A binder at this site has to settle against β-strands and loops that mix aromatic rings with charged side chains. The chemical problem is to cover the greasy patches while leaving every buried polar group a partner. The target is a DUF6314 domain-containing protein from Paracoccaceae, and the binder is a nanobody.

Target sequence: MSGLGSLTALEGRWKMAREIVHDDGRRDVFQGESVFQRSGRRLVQDEAGVLTPARGGTPMKATRRYVWSVDGTRVDVAFGDMRPFHSVPLGVKAYETTYLCPPDRYQVSYDFKDFPEWSAVWQVEGPRKSYRMETRYSRISG

Starting nanobody: QVQLVESGGGLVQAGGSLRLSCAASGSISDSDSMGWYRQAPGKQRELVAAIFVFGMKIYADSVKGRFTLSRDNAKNTVYLQMNSLKPEDTAVYYCNVESDGDYWGQGTQVTVSS

The two are predicted to dock like this:
């Protein structure tokens, strides 16, 4: 089975590369790692790395946490404080969903076609913001 | 429109801790940034810590490992826990929110004595 077949397939360390492209063409770049660790019935994703802002901005340490859980064939993704974010079905090669946080709209797309290499794209639209964030993941050997 | 209420500054000995709070009036989206900047006398204002895009937190290198940013969305409040304070952390700390505009608090003085 191609795609994400089980939540346990995410467990471990992942190299991350991310670009954030704003509507004025500015590009912020992030390089780092994502670690998925089991905590009971959940998988806690901690990402950490360095964000380099466009146009010569000072690089900064950046971190983020999500919590992943499974209910049958549905994977639920929550923020670090456990607020619901979105859900992804297991066993698909690609998936797109929308998270509404008025006045903003977040379109989240996953590409698992070449798993264990995979990517996520977040397209954010709102009255005062418009940007695209693409993150590519590759498993760290070991 | 967003109004910011800051609290928690003061005088503390080196090695001590303070917790800054910034409560925002109005709705704050997960994609809005909230954070803390500081300005010491004779220096430019610098970013200390912020929550950006999809809950991403960033920290200046000078505070990594000592300061922790957290957010309580039910209260529209962001907190900065400052541990292992050094005299170099002495500054006016400003809360910032970028939403439908760019909003700043009045600043709160943090003074770390040796």
């Amino acid at each position: 089975m191609s795609g994400l077949g089980s939540l346990t397939a995410l467990e471990g360390r992942w190299k991350m590369a991310r670009e954030i492209v704003h509507d004025d063409g500015r590009r912020d770049v992030f390089q780092g790692e994502s670690v998925f660790q089991r905590s009971g019935r959940r998988l806690v994703q901690d990402e950490a790395g360095v964000l380099t802002p466009a146009r010569g901005g000072t690089p900064m340490k950046a971190t983020r946490r999500y919590v992943w859980s499974v209910d049958g064939t549905r994977v639920d993704v929550a923020f670090g404080d456990m607020r619901p974010f979105h859900s992804v079905p297991l066993g698909v090669k690609a998936y797109e969903t929308t998270y509404l946080c008025p006045p903003d709209r977040y379109q989240v797309s996953y590409d698992f076609k070449d798993f264990p290499e995979w990517s996520a794209v977040w397209q954010v639209e709102g009255p005062r913001k418009s940007y695209r964030m693409e993150t590519r993941y590759s498993r760290i050997s070991g | 429109q967003v109004q910011l209420v800051e609290s928690g500054g003061g005088l503390v000995q080196a090695g001590g801790s303070l917790r800054l709070s910034c409560a925002a009036s109005g709705s704050i989206s997960d994609s809005d940034s909230m954070g803390w900047y500081r300005q010491a006398p004779g220096k430019q204002r610098e970013l200390v810590a912020a929550i950006f895009v999809f809950g991403m937190k960033i920290y200046a290198d000078s505070v990594k490992g000592r300061f922790t940013l957290s957010r309580d969305n039910a209260k529209n409040t962001v907190y900065l826990q400052m541990n292992s304070l050094k005299p170099e952390d002495t500054a006016v700390y400003y809360c910032n929110v970028e939403s439908d505009g760019d909003y700043w608090g009045q600043g709160t003085q943090v003074t770390v004595s040796s």

Numbering runs sequentially along each chain, without an antibody scheme. Every structure and every verdict on binding here is computed rather than measured.

## Step 1: F54R

The binder's Phe54, in CDR2, rests against the target's Phe85, Tyr106 and Trp122, and its backbone hydrogen-bonds to Tyr66. Taken alone, the F54R variant is predicted to bind less tightly than the starting design. No reliable pose emerges, probably because this aromatic pocket is a poor place to bury a charge.

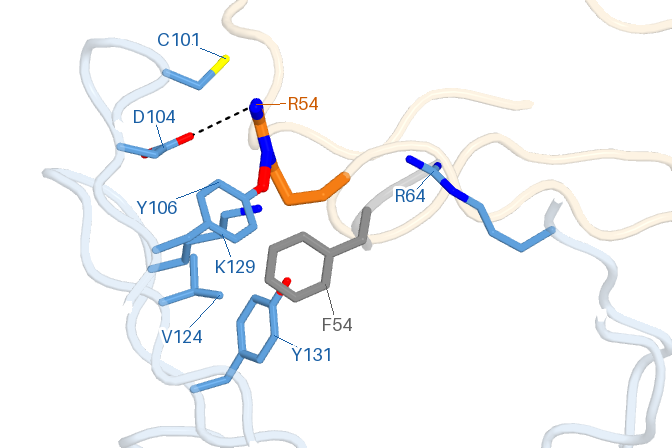
F54R near target Arg64, Tyr106 and Tyr131, with the old side chain gray, the new one orange and target residues blue. Throughout, dashed lines are the polar contacts of just the one model drawn; the text follows the consensus of the predictions, so the two can differ.

## Step 2: S31N/D100V/G101S

Ser31 in CDR1 hydrogen-bonds to the target's Asp104, Tyr106 and Lys129. In CDR3, Asp100 contacts target Arg128, which Gly101 only grazes. If the binder takes on S31N/D100V/G101S, its engagement is expected to be impaired. The pose becomes uncertain. Disturbing the serine's network is a plausible cause, but the three changes cannot be separated.

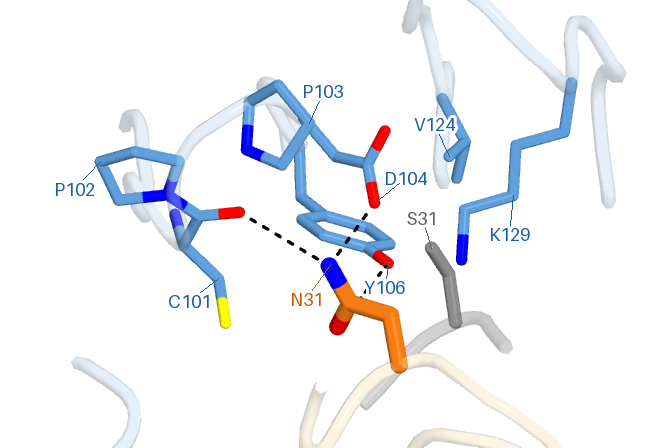
S31N with target Asp104, Tyr106 and Lys129.

## Step 3: V53P

Val53 in CDR2 lies against the target's Tyr131 and Met133. With V53P, predicted binding holds about level. Proline only brushes target Tyr106 and Lys129, so the valine's packing seems dispensable. The working design keeps valine.

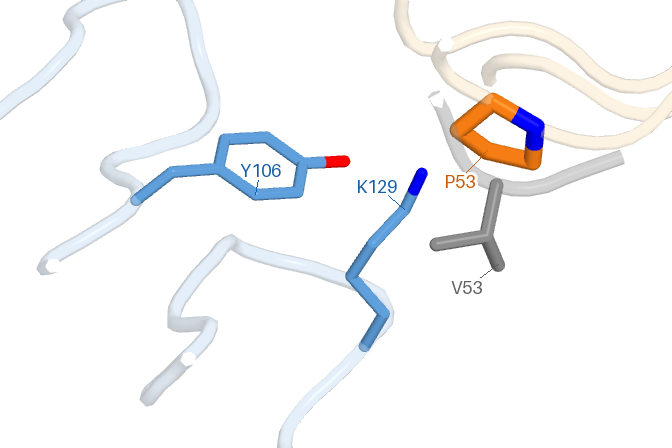
V53P by target Tyr106 and Lys129, with the old binder laid onto the new pose.

## Step 4: D32L

Asp32 in CDR1 forms a salt bridge with the target's Lys129 but also sits near its like-charged Asp104. Expected affinity for D32L is compromised. The variant has no dependable pose. Leucine may be too greasy for this charged corner, or may distort the loop.

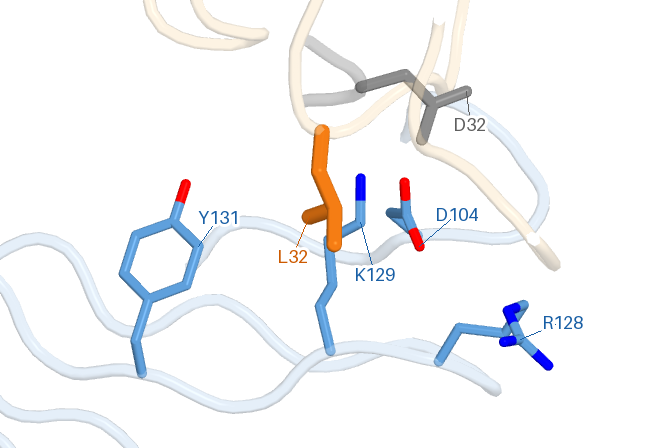
D32L near target Asp104, Arg128 and Lys129, with the variant laid onto the earlier design's pose.

## Step 5: K57I

Lys57 in CDR2 pairs backbone to backbone with the target's Thr63. Taken alone, the K57I variant is predicted to bind far more tightly, and it becomes the working design. The pairing persists. Elsewhere, binder Ser29 and Asp30 gain contacts with target Cys101, Tyr99 and Tyr106, while Phe54 leaves target Phe85. Isoleucine's β-branched side chain favors an extended backbone, so it may steady the paired strand. Shedding a positive charge near target Lys61 and Arg64 could also help.

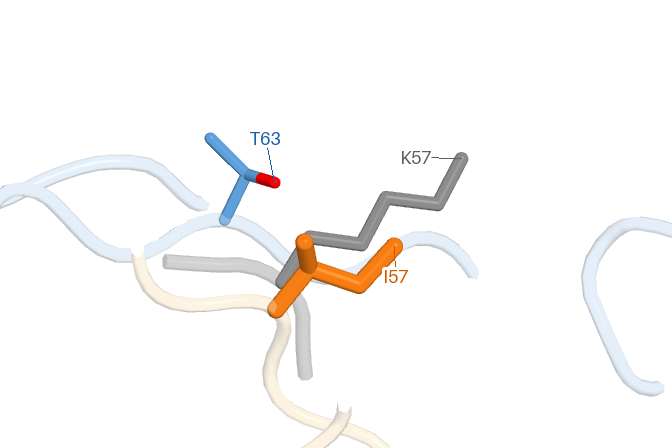
K57I with target Thr63.

## Step 6: S31Q

The binder's Ser31 now hydrogen-bonds to target Asp104 and Lys129 and fits against Tyr106. If the binder takes on S31Q, its engagement is expected to be severely impaired. Glutamine lies against target Tyr99, Cys101 and Tyr106 and keeps the backbone bond to Lys129, but the side-chain hydrogen bonds vanish. Neighboring Ser29 and Asp30 lose contacts too. The longer amide probably overshoots partners that a short hydroxyl reaches neatly.

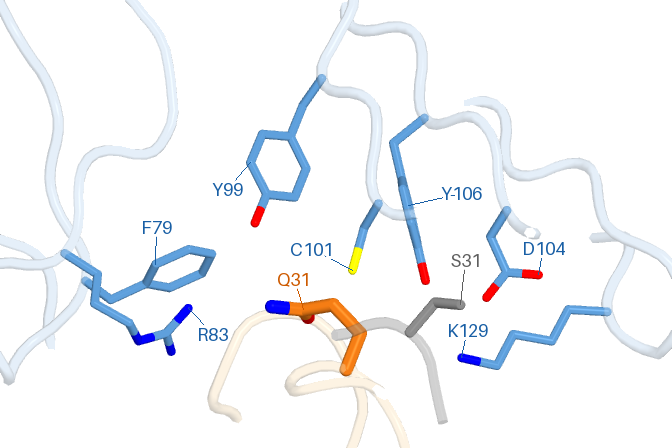
S31Q among target Tyr99, Cys101, Asp104, Tyr106 and Lys129.

## Step 7: I58L

Ile58 in CDR2 covers the target's Met60 and Ala62. With I58L, modelled binding is essentially unchanged. Leucine keeps both contacts and adds target Leu51, while binder Phe52, Val53 and Phe54 each lose some packing. Either isomer appears to suit this patch, and isoleucine stays.

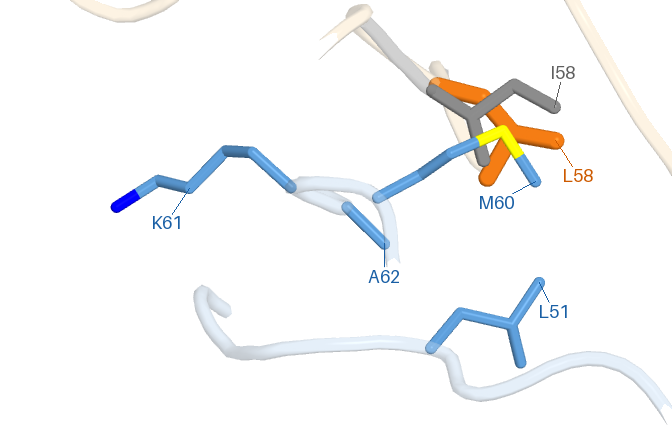
I58L against target Leu51, Met60 and Ala62.

## Step 8: F54L

The binder's Phe54 now touches target Tyr106, Trp122, Gln123, Val124, Tyr131 and Met133, with backbone bonds to Arg64 and Tyr66. Predicted affinity for F54L is improved, and the change is carried forward. The pose shifts: leucine keeps the Tyr66 bond and nestles against Phe85, Tyr106, Trp122 and Met133, although binder Asp30 loses its salt bridge to target Arg83. Together with the arginine result, this suggests that the pocket wants a hydrophobic group and seats a smaller one more comfortably.

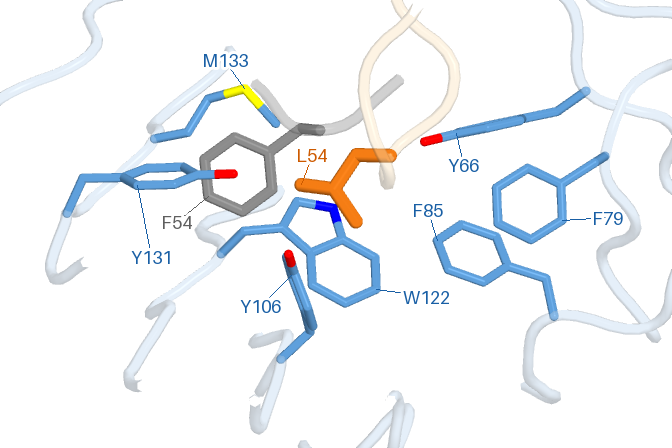
F54L among target Tyr66, Phe85, Tyr106, Trp122 and Met133.

## Step 9: G55D

Gly55 in CDR2 makes only glancing contact with the target's Thr63, Arg64 and Phe79. Taken alone, the G55D variant is predicted to bind about as tightly as the working design, and it is set aside. Aspartate meets Phe79 and forms a salt bridge with target Arg83, while binder Asp32 loses its bridge to target Lys129. Gains and losses may cancel, and that bridge looks less essential than step 4 might suggest.

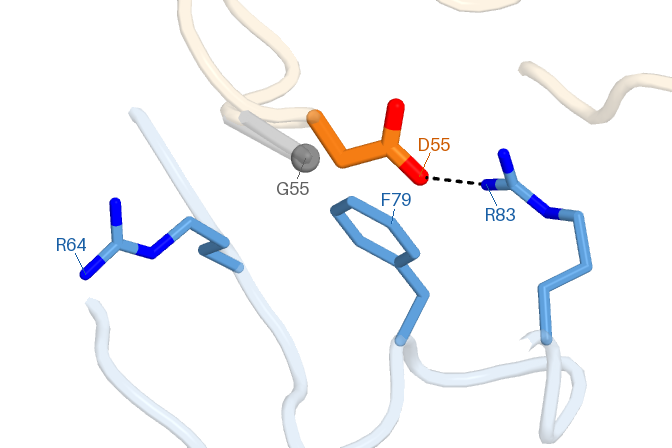
G55D with target Arg64, Phe79 and Arg83.

## Step 10: S99E

Ser99 in CDR3 hydrogen-bonds through its backbone to the target's Arg128. If the binder takes on S99E, its engagement is expected to be preserved. Glutamate hardly reaches the arginine and forms no salt bridge, so the added charge seems to bring nothing. Serine is retained.

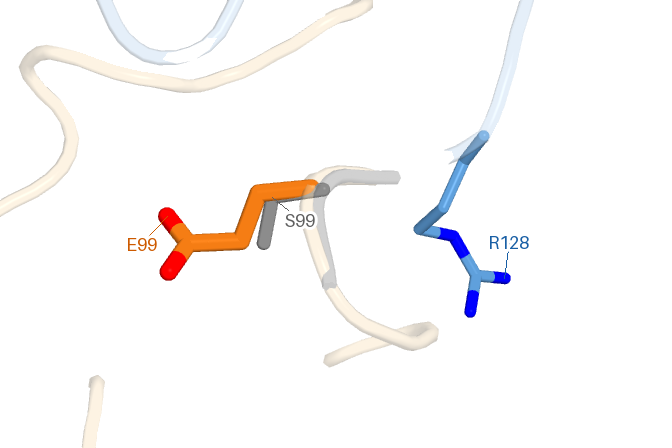
S99E near target Arg128.

## Step 11: D30R/F52E/G55D

The binder's Asp30 now skims the target's Cys101 to Asp104 stretch and Arg128. Phe52 has no lasting contact, and Gly55 remains peripheral. With D30R/F52E/G55D, predicted binding improves, and all three enter the working design. Arg30 lies on target Phe79 and forms a salt bridge with Asp81, despite nearby Arg83. Asp55 also meets Phe79, Glu52 finds no stable partner, and Ser31 gains a hydrogen bond to target Asp104. Since G55D alone was neutral, the arginine's pairing is an attractive explanation, but it is never tested separately.

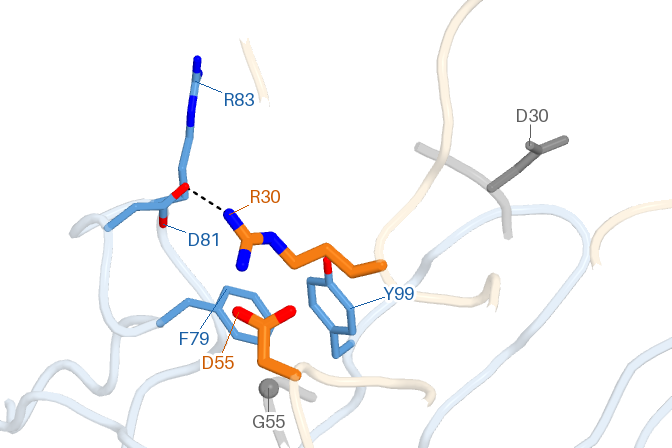
D30R and G55D by target Phe79, Asp81 and Arg83, with the old binder laid onto the new pose.

## Step 12: S29K/R30P/D100N

The binder's Arg30 holds target Phe79 and Asp81, while Ser29 and Asp100 only graze target Cys101 and Arg128, respectively. Expected affinity for S29K/R30P/D100N is compromised. Lys29 forms a salt bridge with target Asp104, Pro30 touches Cys101, and the Asn100 backbone bonds to Arg128. These gains may not repay the lost arginine contacts, especially as binder Ser31 loses its bond to target Tyr106 and Leu54 loses aromatic packing.

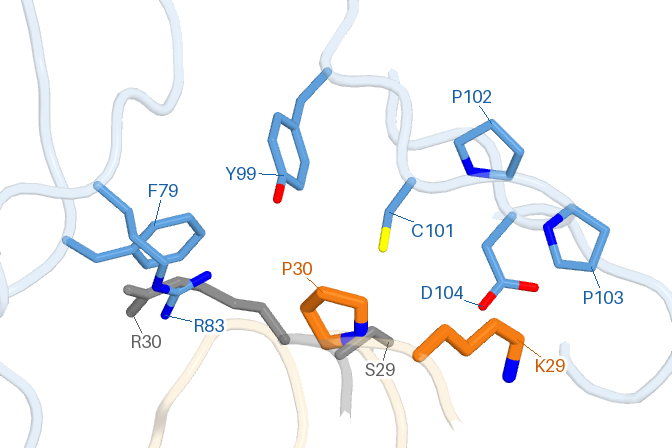
R30P and S29K with target Phe79, Cys101, Pro103 and Asp104.

## Step 13: G101Y

The binder's Gly101 sits at the fringe of target Arg128. Taken alone, the G101Y variant is predicted to bind less tightly than the working design. Tyrosine is just as marginal, so the contacts do not explain the loss. CDR3 may need glycine's flexibility.

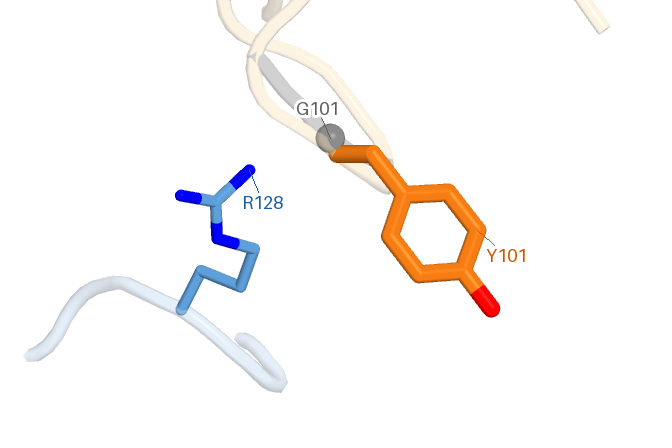
G101Y near target Arg128.

## Step 14: I58L

The binder's Ile58 still covers target Met60 and Ala62. If the current working design takes on I58L, its engagement is expected to be preserved. Leucine again adds target Leu51 without apparent benefit, so isoleucine remains.

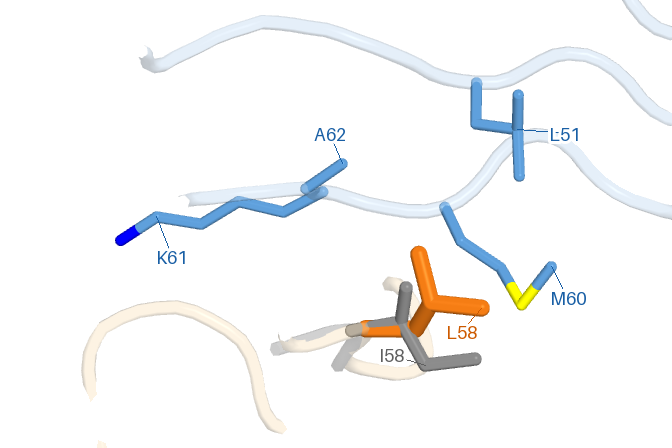
I58L with target Leu51, Met60 and Ala62.

## Step 15: R30P/S31N/S99D

The binder's Arg30 engages target Phe79 and Asp81, Ser31 bonds to Asp104, Tyr106 and Lys129, and Ser99 brushes Arg128. With R30P/S31N/S99D, predicted binding worsens. Pro30 has no persistent contact, Asn31 touches target Cys101 and Tyr106 without hydrogen bonding, and Asp99 stays marginal. Losing both CDR1 anchors is the likely cause, though the blame cannot be divided.

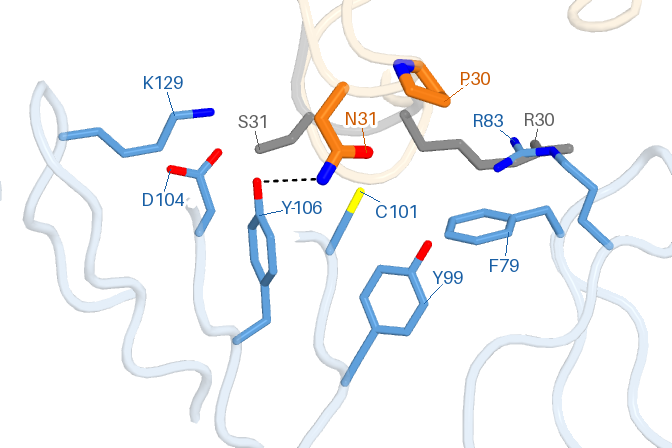
S31N and R30P among target Phe79, Cys101, Asp104, Tyr106 and Lys129.

## What the target wants

The best design overall comes from step 11 and carries D30R/F52E/F54L/G55D/K57I. It is predicted to bind far better than the start, with a confidently modelled interface.

Final nanobody: QVQLVESGGGLVQAGGSLRLSCAASGSISRSDSMGWYRQAPGKQRELVAAIEVLDMIIYADSVKGRFTLSRDNAKNTVYLQMNSLKPEDTAVYYCNVESDGDYWGQGTQVTVSS

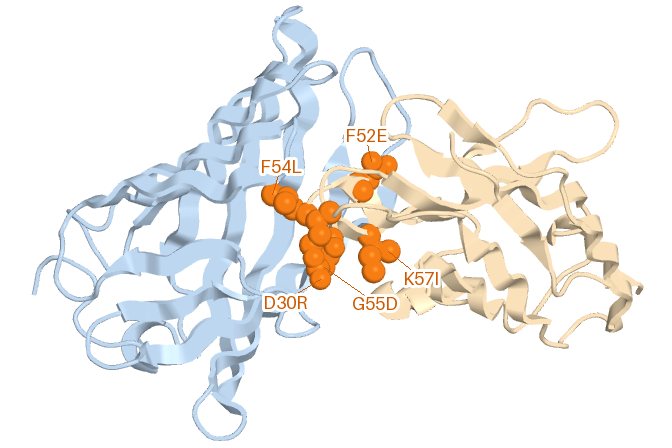
The final complex, with the target pale blue, the binder pale orange and side chains that differ from the start as orange spheres.

The predictions favor a binder whose residues 57 and 59 pair with the backbone of target Thr63 and Lys61, with isoleucine preferred over lysine at 57 and either isoleucine or leucine at 58. They favor leucine at 54, among target Phe79, Phe85, Tyr99 and Tyr106, and a small serine at 31 to bond with Asp104, Tyr106 and Lys129. Arginine at 30, facing target Asp81, is supported only in combination with other changes.

They disfavor arginine at binder position 54, longer amides at 31, leucine at 32, tyrosine at 101 and the combinations that put proline at 30. An extra contact or salt bridge does not by itself promise better predicted binding.